# Fitting an antibody Fv to an Mrr domain protein

This site presents oily side chains next to acidic groups, amides and exposed backbone. A binder has to cover the nonpolar patches while supplying partners for the polar groups it takes away from water.

The target was a restriction endonuclease type IV Mrr domain-containing protein from a marine sediment metagenome, possibly just one domain of it. All structures and binding effects described here were computed, not measured.

Target sequence: MNANRDKGHRFELKIINELKEQGFNAVSSRSESKSMDDKGVDIISDYPFFIQCKNTIRLPEPYKIFMKMPPDKPPIIIWTKNYKEDLVILRKEKSP

Starting Fv: VH: EVQLVESGGGLVQPGGSLRLSCAASGFTISYYEIHWVRQAPGKGLEWVGWIIAFVGSTNYADSVKGRFTISADTSKNTAYLQMNSLRAEDTAVYYCARRGNGLLKSGKLSRSRDYWGQGTLVTVSS VL: DIQMTQSPSSLSASVGDRVTITCRASQDIIYFLAWYQQKPGKAPKLLIYSADTLQSGVPSRFSGSGSGTDFTLTISSLQPEDFATYYCQQRLSTRWTFGQGTKVEIK

Structure prediction before any mutation:
Amino acid sequence: MNANRDKGHRFELKIINELKEQGFNAVSSRSESKSMDDKGVDIISDYPFFIQCKNTIRLPEPYKIFMKMPPDKPPIIIWTKNYKEDLVILRKEKSP
Amino acid sequence: EVQLVESGGGLVQPGGSLRLSCAASGFTISYYEIHWVRQAPGKGLEWVGWIIAFVGSTNYADSVKGRFTISADTSKNTAYLQMNSLRAEDTAVYYCARRGNGLLKSGKLSRSRDYWGQGTLVTVSS
Amino acid sequence: DIQMTQSPSSLSASVGDRVTITCRASQDIIYFLAWYQQKPGKAPKLLIYSADTLQSGVPSRFSGSGSGTDFTLTISSLQPEDFATYYCQQRLSTRWTFGQGTKVEIK
């Protein structure tokens, strides 16, 4: 287990705890659904977005990440760099 | 104070149309999931659908898909339920509900609360 | 969709009785279950979320338990104001589904 993997897990847990404090259900996909984890959904939740968590120095690749995720909910990436202010990457609103 | 007020209910003939409004105050509707839930007289709760206005995302129950449309006008802080091709089984009290403390927020927030409107009655009858 | 089945459909009990209502999901919903109370002519009121977490302002005589597919709402000592219909709701799917309801009548 390398330090980058451990850093990513700690950030994921931080987001899970924030969701719980906000009144949402949240668990790690790693513990509850290998299928969702393999599709890049890091958190099983009633939050209305599919979430991938990234704590990385490099900018995430959102087109690649979003392509893997299931279509049932809009996808987001929650990204931080060395625990700086969290940023959210999401698709621009589509016209009806 | 957070409030949701439904309006626009009434009597309508089968096959007709009706638009319900969910006027919100005390919060900005676009950053919340807004649900529509209905209850036929003497019956249980049935989820109708939801909207997340700032991303333009909606979802619907199979029983209403293709007939009902949920929308929002963020300038009026109001969500809408457009009901077309109405059937007798659509007769119900319609509630709108706000879930939680808002989307895409960071850190610890005050304790989560759901808010429901008072409901508006829709009667579909000849 | 995930089906939610409540038992019983109705019950009558005396003030002070322990009341238990059960809810079964058609598939594993982890702990993503809420309980609501609804009084006649009123909107539903959230009692419990995340299967066992009491909503603020809800009396401690209400409790919830369970995980997976089987869940229970318990009222430890029924009070006159607890006359209502109770609904469970799954929150695993964004497509909410409710149990059919349990009407609690006070003798």
């Amino acid at each position: 287990m390398n330090a980058n993997r451990d850093k990513g897990h700690r950030f994921e847990l931080k987001i899970i705890n924030e969701l719980k404090e906000q009144g949402f259900n949240a668990v790690s996909s790693r513990s509850e659904s290998k299928s969702m984890d393999d599709k890049g959904v890091d958190i099983i939740s009633d939050y209305p977005f599919f979430i991938q968590c990234k704590n990385t120095i490099r900018l995430p690749e959102p087109y690649k990440i979003f392509m893997k995720m299931p279509p049932d909910k809009p996808p987001i990436i929650i990204w931080t760099k060395n625990y700086k202010e969290d940023l959210v990457i999401l698709r621009k609103e589509k016209s009806p | 104070e957070v409030q949701l007020v439904e309006s626009g209910g009434g009597l309508v003939q089968p096959g007709g149309s009706l638009r319900l409004s969910c006027a919100a105050s005390g919060f900005t509707i676009s950053y919340y999931e807004i649900h529509w839930v209905r209850q036929a007289p003497g019956k249980g709760l049935e989820w109708v659908g939801w909207i997340i206005a700032f991303v333009g995302s909606t979802n619907y129950a199979d029983s209403v898909k293709g007939r009902f449309t949920i929308s929002a006008d963020t300038s009026k802080n109001t969500a809408y339920l457009q009901m077309n091709s109405l059937r007798a089984e659509d007769t119900a009290v319609y509630y709108c509900a706000r879930r939680g403390n808002g989307l895409l927020k960071s850190g610890k927030l005050s304790r989560s609360r759901d808010y429901w409107g008072q409901g508006t009655l829709v009667t579909v009858s000849s | 969709d995930i089906q939610m089945t409540q038992s019983p459909s109705s019950l009558s009990a005396s003030v002070g009785d322990r009341v238990t209502i059960t809810c079964r999901a058609s598939q594993d919903i982890i702990y993503f279950l809420a309980w609501y109370q609804q009084k006649p002519g009123k909107a539903p009121k959230l009692l419990i979320y995340s299967a066992d977490t009491l909503q603020s302002g809800v009396p401690s005589r209400f409790s919830g338990s369970g995980s997976g597919t089987d869940f229970t709402l318990t009222i430890s000592s029924l009070q006159p104001e607890d006359f209502a219909t109770y609904y469970c709701q799954q929150r695993l799917s964004t497509r909410w589904t409710f149990g059919q309801g349990t009407k609690v009548e006070i003798k």

Numbering runs sequentially along each chain and follows no antibody scheme. Binder residues are marked heavy or light; all others belong to the target. Each step was built on, and compared with, the current lead, meaning the best design up to that point.

## 1. Heavy 100, light 31 and light 94

The first step put asparagine in place of heavy Gly100, asparagine in place of light Tyr31 and serine in place of light Thr94. The glycine had no lasting contact, and the threonine rested on Lys73. The tyrosine lay against Asn25 and Val27 and hydrogen-bonded to the Ala26 backbone.

Predicted affinity was higher, and this design became the current lead. Heavy Asn100 hydrogen-bonded to the Gly23 backbone, light Asn31 bonded to Asn25 through both backbone and side chain, and light Ser94 stayed on Lys73. Nearby, light Ser50 traded its bond to Asn25 for packing, and heavy Arg99 gained a bond to the Asp46 backbone. Small amides probably suit this polar edge, though no change was tested alone.

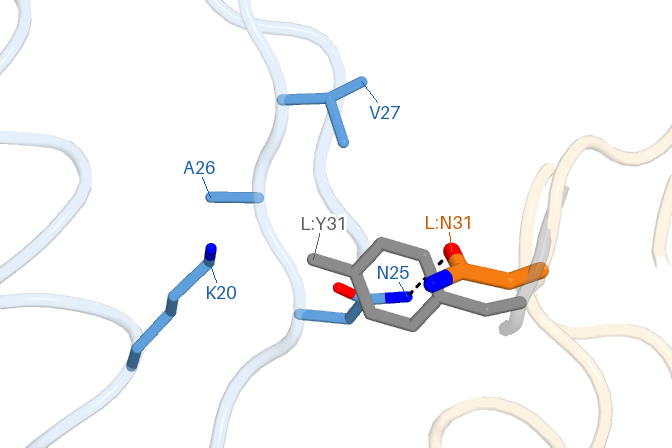
Asparagine in place of light Tyr31 beside Asn25, Ala26 and Val27, with the old side chain gray, the new one orange and the target blue. These views use one predicted model apiece and draw its polar contacts as dashes; only those that persist from model to model count as bonds in the text.

## 2. Heavy 99, heavy 103 and light 32

Glutamate went in place of heavy Arg99, phenylalanine in place of heavy Leu103 and isoleucine in place of light Phe32. The arginine touched Phe24 and formed a salt bridge with Asp46, while the leucine covered Tyr47, Pro48 and Phe49. Light Phe32 lay across Asn25, Val27, Ile44, Ser45 and Asp46.

The combination was predicted to be severely damaging, and no reliable complex emerged. An acid facing Asp46 or a poorer fit on either packing surface could have been responsible.

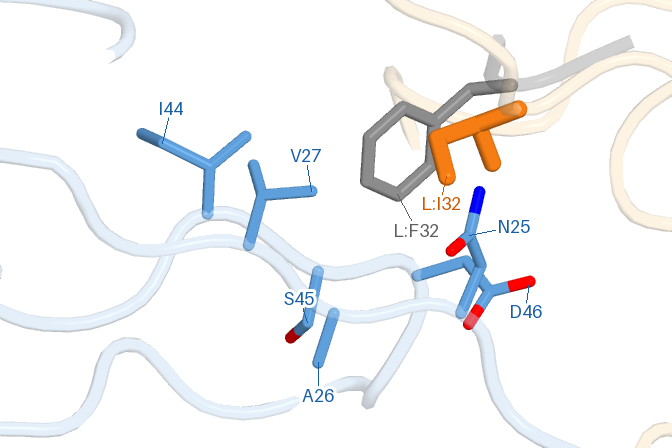
Isoleucine in place of light Phe32, overlaid on the lead's pose near Asn25, Val27 and Ile44.

## 3. Heavy 112

Proline was tried in place of heavy Ser112, which only grazed Gln22 from the third heavy-chain loop, CDR-H3.

Predicted affinity was essentially unchanged, so serine stayed. The ring settled against Gln22 and Gly23, a contact apparently too peripheral to matter.

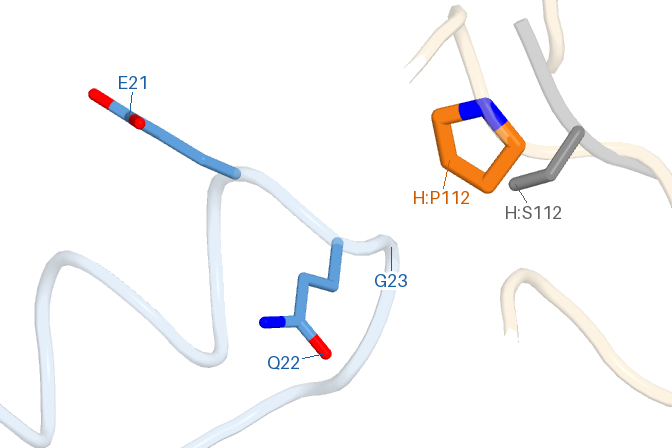
Proline in place of heavy Ser112, with Glu21, Gln22 and Gly23.

## 4. Heavy 52, heavy 103 and light 91

This step combined leucine in place of heavy Ile52, tyrosine in place of heavy Leu103 and glycine in place of light Arg91. The isoleucine contacted Pro48, Phe49 and Pro74, the leucine covered Tyr47 through Phe49, and the arginine brushed Asp46.

The variant was predicted to bind far more weakly and could not be placed with confidence. The tyrosine may have crowded the hydrophobic patch, or the glycine may have loosened its loop; the causes could not be separated.

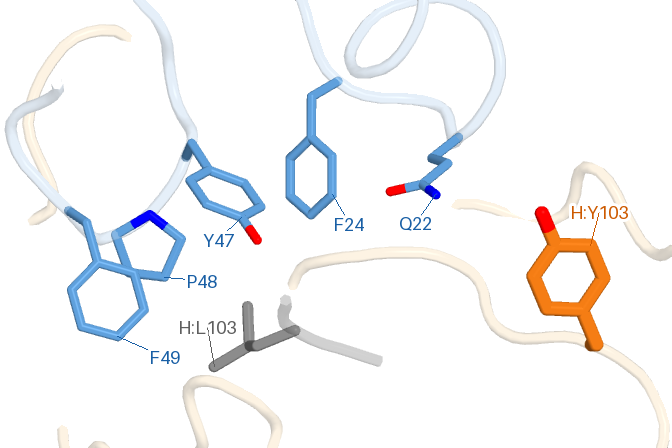
Tyrosine in place of heavy Leu103, overlaid on the lead's pose near Tyr47, Pro48 and Phe49.

## 5. Heavy 99, heavy 112 and light 32

The changes were tyrosine in place of heavy Arg99, glycine in place of heavy Ser112 and tyrosine in place of light Phe32. These residues had respectively paired with Asp46, skimmed Gln22 and covered the surface around Val27 and Ile44.

The predicted effect was strongly negative, with no dependable binding geometry. One possibility is that the added hydroxyl at light 32 found no room, although the other changes may have contributed.

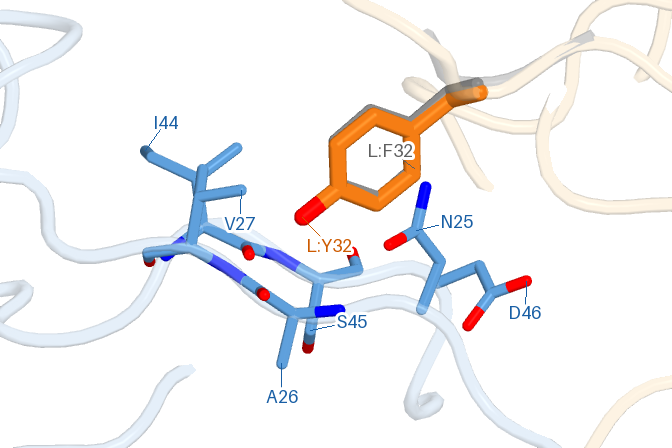
Tyrosine in place of light Phe32, overlaid on the lead's pose near Val27, Ile44 and Ser45.

## 6. Light 32

Valine was introduced alone in place of light Phe32, whose ring spanned Asn25, Val27 and Ile44 through Asp46.

This was computed to be highly unfavorable, leaving the pose uncertain. Here the loss belonged to a single position. Hydrophobicity alone was evidently insufficient, and the site probably needs the reach and flat shape of a phenyl ring.

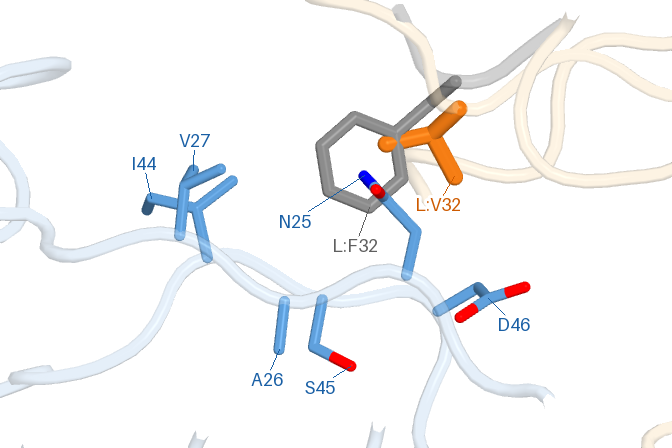
Valine in place of light Phe32, with Asn25, Val27, Ile44 and Asp46.

## 7. Heavy 56, heavy 110 and light 32

Phenylalanine went in place of heavy Gly56, proline in place of heavy Ser110 and leucine in place of light Phe32. The glycine was marginally in contact with Glu93, the serine had no regular partner, and the ring sat over Val27 and Ile44.

Predicted affinity was much lower, and the complex was poorly defined. This fitted a need for phenylalanine at light 32, but either heavy-chain change could also have strained its loop.

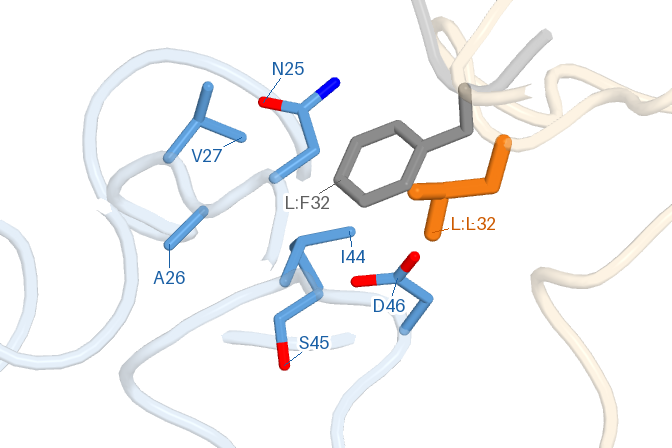
Leucine in place of light Phe32, with Asn25, Val27 and Ile44.

## 8. Heavy 33, 99 and 107

This variant had valine in place of heavy Glu33, leucine in place of heavy Arg99 and glutamine in place of heavy Gly107. The glutamate leaned on Pro48, the arginine bonded to Asp46, and the glycine just reached Gln22.

The set was predicted to be tolerated without benefit and was not kept. Heavy Val33 still met Pro48 and heavy Gln107 only brushed Gln22, while heavy Leu99 made no persistent contact. The salt bridge therefore seemed dispensable, at least alongside these changes.

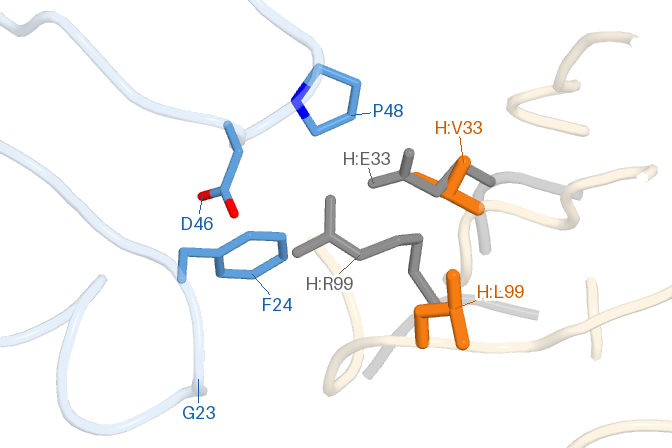
Leucine in place of heavy Arg99 and valine in place of heavy Glu33, with Phe24, Asp46 and Pro48.

## 9. Light 30

Phenylalanine was put in place of light Ile30, which rested against Glu32.

The design was predicted to bind more weakly and was set aside. The ring reached Ile44 as well as Glu32, and light Ser50 regained its bond to Asn25. However, light Asn31 lost its bonds to Asn25, and light Phe32 lost touch with Asp46. The added bulk probably displaced more useful neighbors.

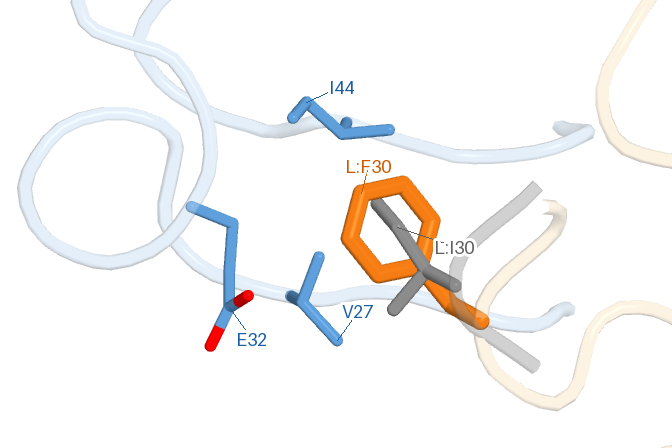
Phenylalanine in place of light Ile30, with Val27, Glu32 and Ile44.

## 10. Heavy 103, heavy 107 and light 31

Asparagine went in place of heavy Leu103, tyrosine in place of heavy Gly107 and glutamine in place of light Asn31. The leucine covered Tyr47 through Phe49, the glycine grazed Gln22, and the asparagine hydrogen-bonded to Asn25.

The predicted effect was sharply negative. The binder shifted, with heavy Tyr107 lying against Tyr47, Ile76, Ile78 and Val88. Heavy Asn103 hardly reached Tyr47 and Phe49, and light Gln31 kept only its backbone bond to Asn25. The new packing apparently could not offset a poorly covered hydrophobic patch and the lost side-chain bond.

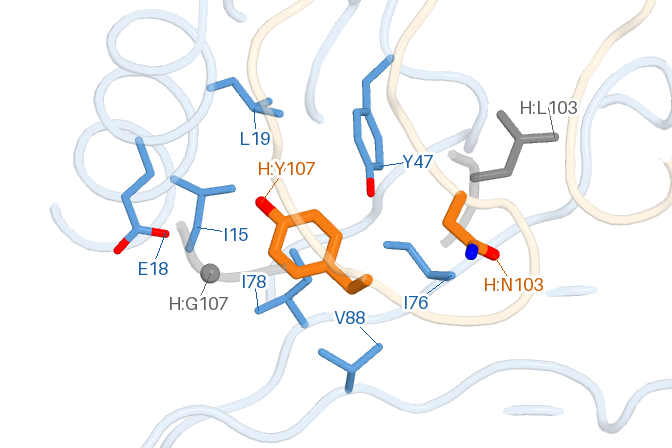
Tyrosine in place of heavy Gly107 and asparagine in place of heavy Leu103 near Tyr47, Ile76, Ile78 and Val88, with the old binder overlaid on the new pose.

## 11. Heavy 56

Serine was tried in place of heavy Gly56, at the fringe of contact with Glu93.

The predicted effect was neutral, and glycine was retained. The serine did hydrogen-bond to Glu93, but an exposed bond like this probably gains little over bonding to water.

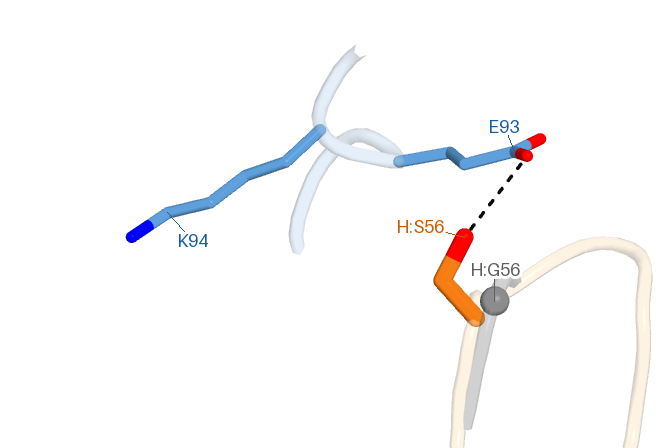
Serine in place of heavy Gly56, with Glu93 and Lys94.

## 12. Heavy 33

The only change was aspartate in place of heavy Glu33, which sat against Pro48.

It was computed to be favorable and was carried into the current lead. Aspartate also sat against Pro48, so the contacts did not explain the gain. The shorter side chain may simply have fitted more easily.

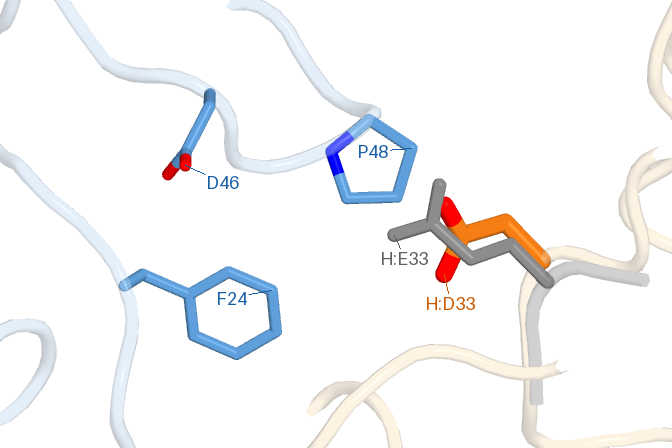
Aspartate in place of heavy Glu33, with Phe24, Asp46 and Pro48.

## 13. Heavy 105, 109 and 112

CDR-H3 received glycine in place of heavy Lys105, proline in place of heavy Leu109 and proline in place of heavy Ser112. The lysine's backbone bonded to Gln22, the leucine packed against that same residue, and the serine skimmed Gly23.

Predicted affinity stayed about level, and the lead stood. Heavy Gly105 and heavy Pro109 lost steady contact, while heavy Pro112 rested on Gly23. This stretch of the loop seemed to contribute little.

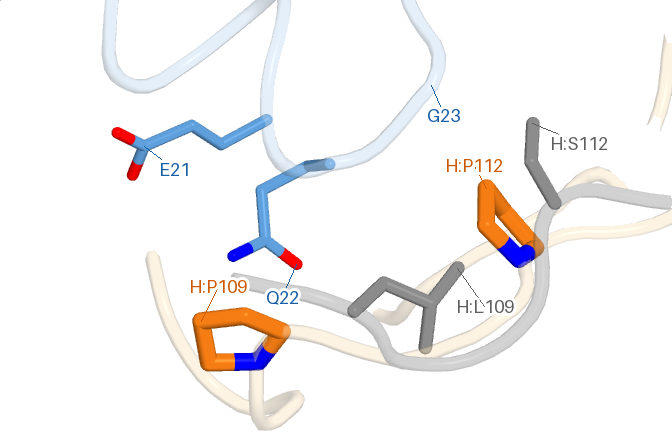
Prolines in place of heavy Ser112 and heavy Leu109, with Glu21, Gln22 and Gly23.

## 14. Heavy 101, heavy 102 and light 96

This step put glutamine in place of heavy Asn101, isoleucine in place of heavy Gly102 and phenylalanine in place of light Trp96. The asparagine lightly touched Gln22 and Phe24; the other two had no consistent contact.

The combination was predicted to be advantageous and became the current lead. Heavy Ile102 took over Tyr47, Pro48 and Phe49 from heavy Leu103, and its backbone bonded to Tyr47. The backbones of heavy Gln101 and heavy Leu103 bonded to Gln22, heavy Leu104 reached Leu19, and heavy Trp50 met Lys73. Light Phe96 only grazed Asp46. The reseated loop, combining nonpolar cover with backbone bonds, was the likely source of the gain, though no change was isolated.

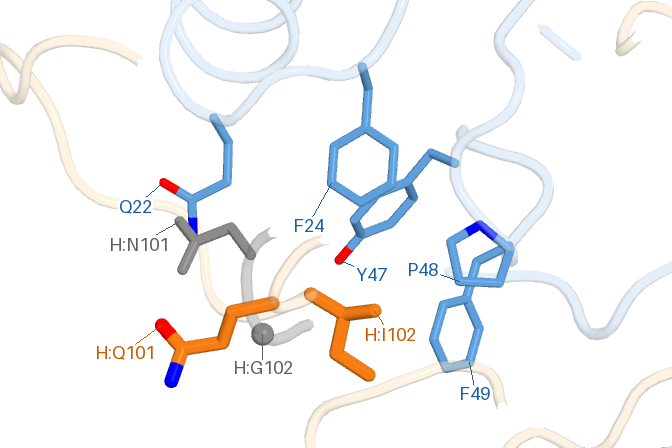
Isoleucine in place of heavy Gly102 and glutamine in place of heavy Asn101, with Gln22, Tyr47, Pro48 and Phe49.

## 15. Heavy 110, light 32 and light 96

Asparagine went in place of heavy Ser110, tyrosine in place of light Phe32 and arginine in place of light Phe96. The serine brushed Glu21 and light Phe96 brushed Asp46, while light Phe32 covered Asn25, Val27, Ile44 and Ser45.

Predicted affinity was far lower, and no trustworthy pose was found. Tyrosine at light 32 was again a suspect, as was a charge introduced where the heavy and light chains usually meet.

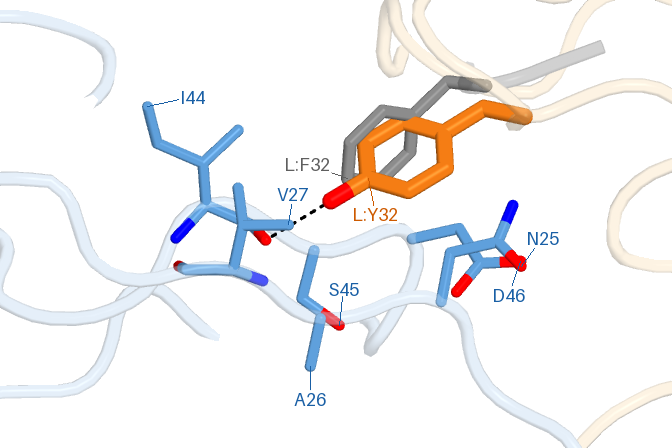
Tyrosine in place of light Phe32, with Asn25, Val27, Ile44 and Ser45.

## 16. Heavy 34, heavy 52 and light 30

Leucine was put in place of heavy Ile34, heavy Ile52 and light Ile30. The first had no stable contact, the second touched Pro48, Phe49 and Pro74, and the third touched Glu32.

Together they were predicted to be tolerated, but brought no gain and were dropped. Heavy Leu34 stayed off the target and light Leu30 stayed on Glu32. Heavy Leu52 gave up Pro74, which heavy Val55 picked up. Side chains of equal size presumably preserved the overall packing.

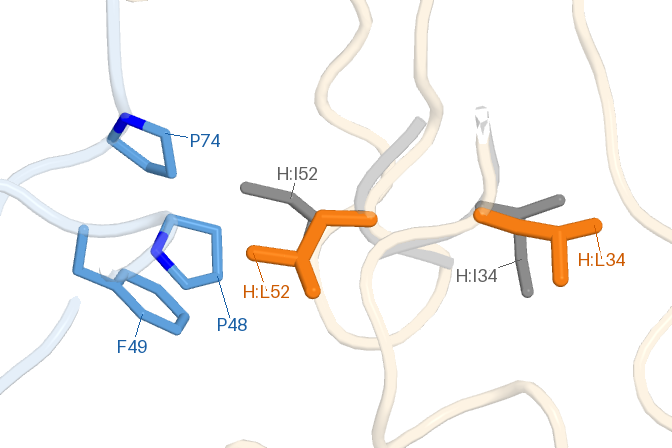
Leucines in place of heavy Ile52 and heavy Ile34, with Pro48, Phe49 and Pro74.

## 17. Heavy 112

Proline was retried in place of heavy Ser112, which by now had no steady hold on the target.

The change was computed to be neutral and was not adopted. The proline lay against Gln22 and Gly23, and heavy Asn100 also reached Gln22. Extra contact at this rim again seemed to count for little.

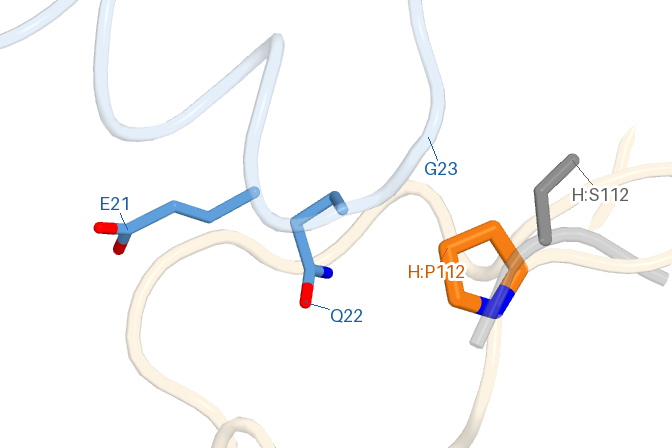
Proline in place of heavy Ser112, beside Glu21, Gln22 and Gly23.

## 18. Heavy 52

Leucine was tested alone in place of heavy Ile52, which contacted Pro48, Phe49 and Pro74.

Predicted affinity was about the same, so isoleucine remained. Leucine kept Pro48 and Phe49, and heavy Val55 again covered Pro74. This tolerance suggested that the other changes had caused the loss in step 4.

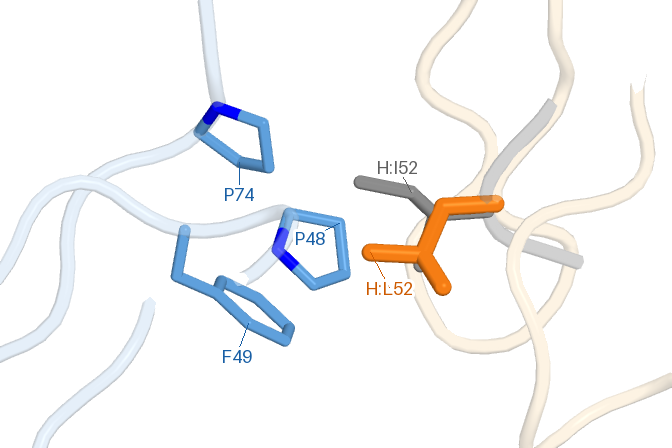
Leucine in place of heavy Ile52, with Pro48, Phe49 and Pro74.

## The best design and what the target favors

The design from step 14 was the best overall, with a confidently modelled interface and much higher predicted affinity than the start. It carried heavy Asp33, Asn100, Gln101 and Ile102, together with light Asn31, Ser94 and Phe96.

Final Fv: VH: EVQLVESGGGLVQPGGSLRLSCAASGFTISYYDIHWVRQAPGKGLEWVGWIIAFVGSTNYADSVKGRFTISADTSKNTAYLQMNSLRAEDTAVYYCARRNQILLKSGKLSRSRDYWGQGTLVTVSS VL: DIQMTQSPSSLSASVGDRVTITCRASQDIINFLAWYQQKPGKAPKLLIYSADTLQSGVPSRFSGSGSGTDFTLTISSLQPEDFATYYCQQRLSSRFTFGQGTKVEIK

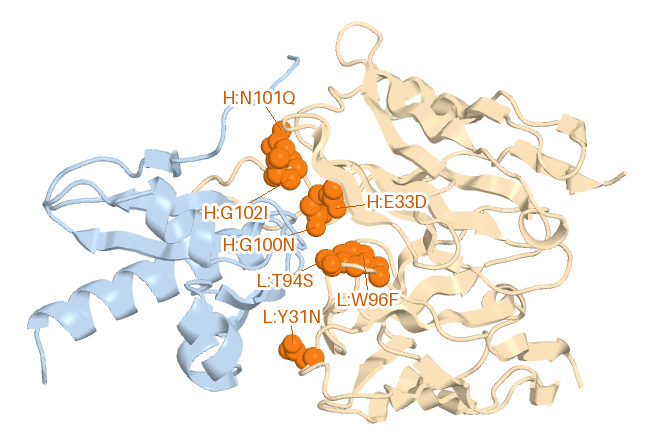
The final complex, with the target pale blue, the binder pale orange and side chains that differ from the start as orange spheres.

The predictions favored two packing anchors. One was phenylalanine at light 32, lying over Asn25, Val27, Ile44 and Ser45. The other was aliphatic cover for Tyr47, Pro48 and Phe49, supplied by heavy Ile102 with support from heavy Val55 and either isoleucine or leucine at heavy 52.

Around these, the favored designs had asparagines at light 31 and heavy 100 bonding to Asn25 and Gly23, and CDR-H3 backbone bonding to Gln22 and Tyr47. Aspartate was preferred to glutamate at heavy 33. Heavy Arg99 and light Arg91 formed salt bridges with Asp46, although the former appeared replaceable. Added contacts at heavy 56 and 112 brought no predicted benefit.

The predictions argued against replacing light Phe32 and against an aromatic ring at light 30. Less certainly, since those changes never came alone, they also discouraged aromatic or polar replacements for the aliphatic residue covering Tyr47 through Phe49.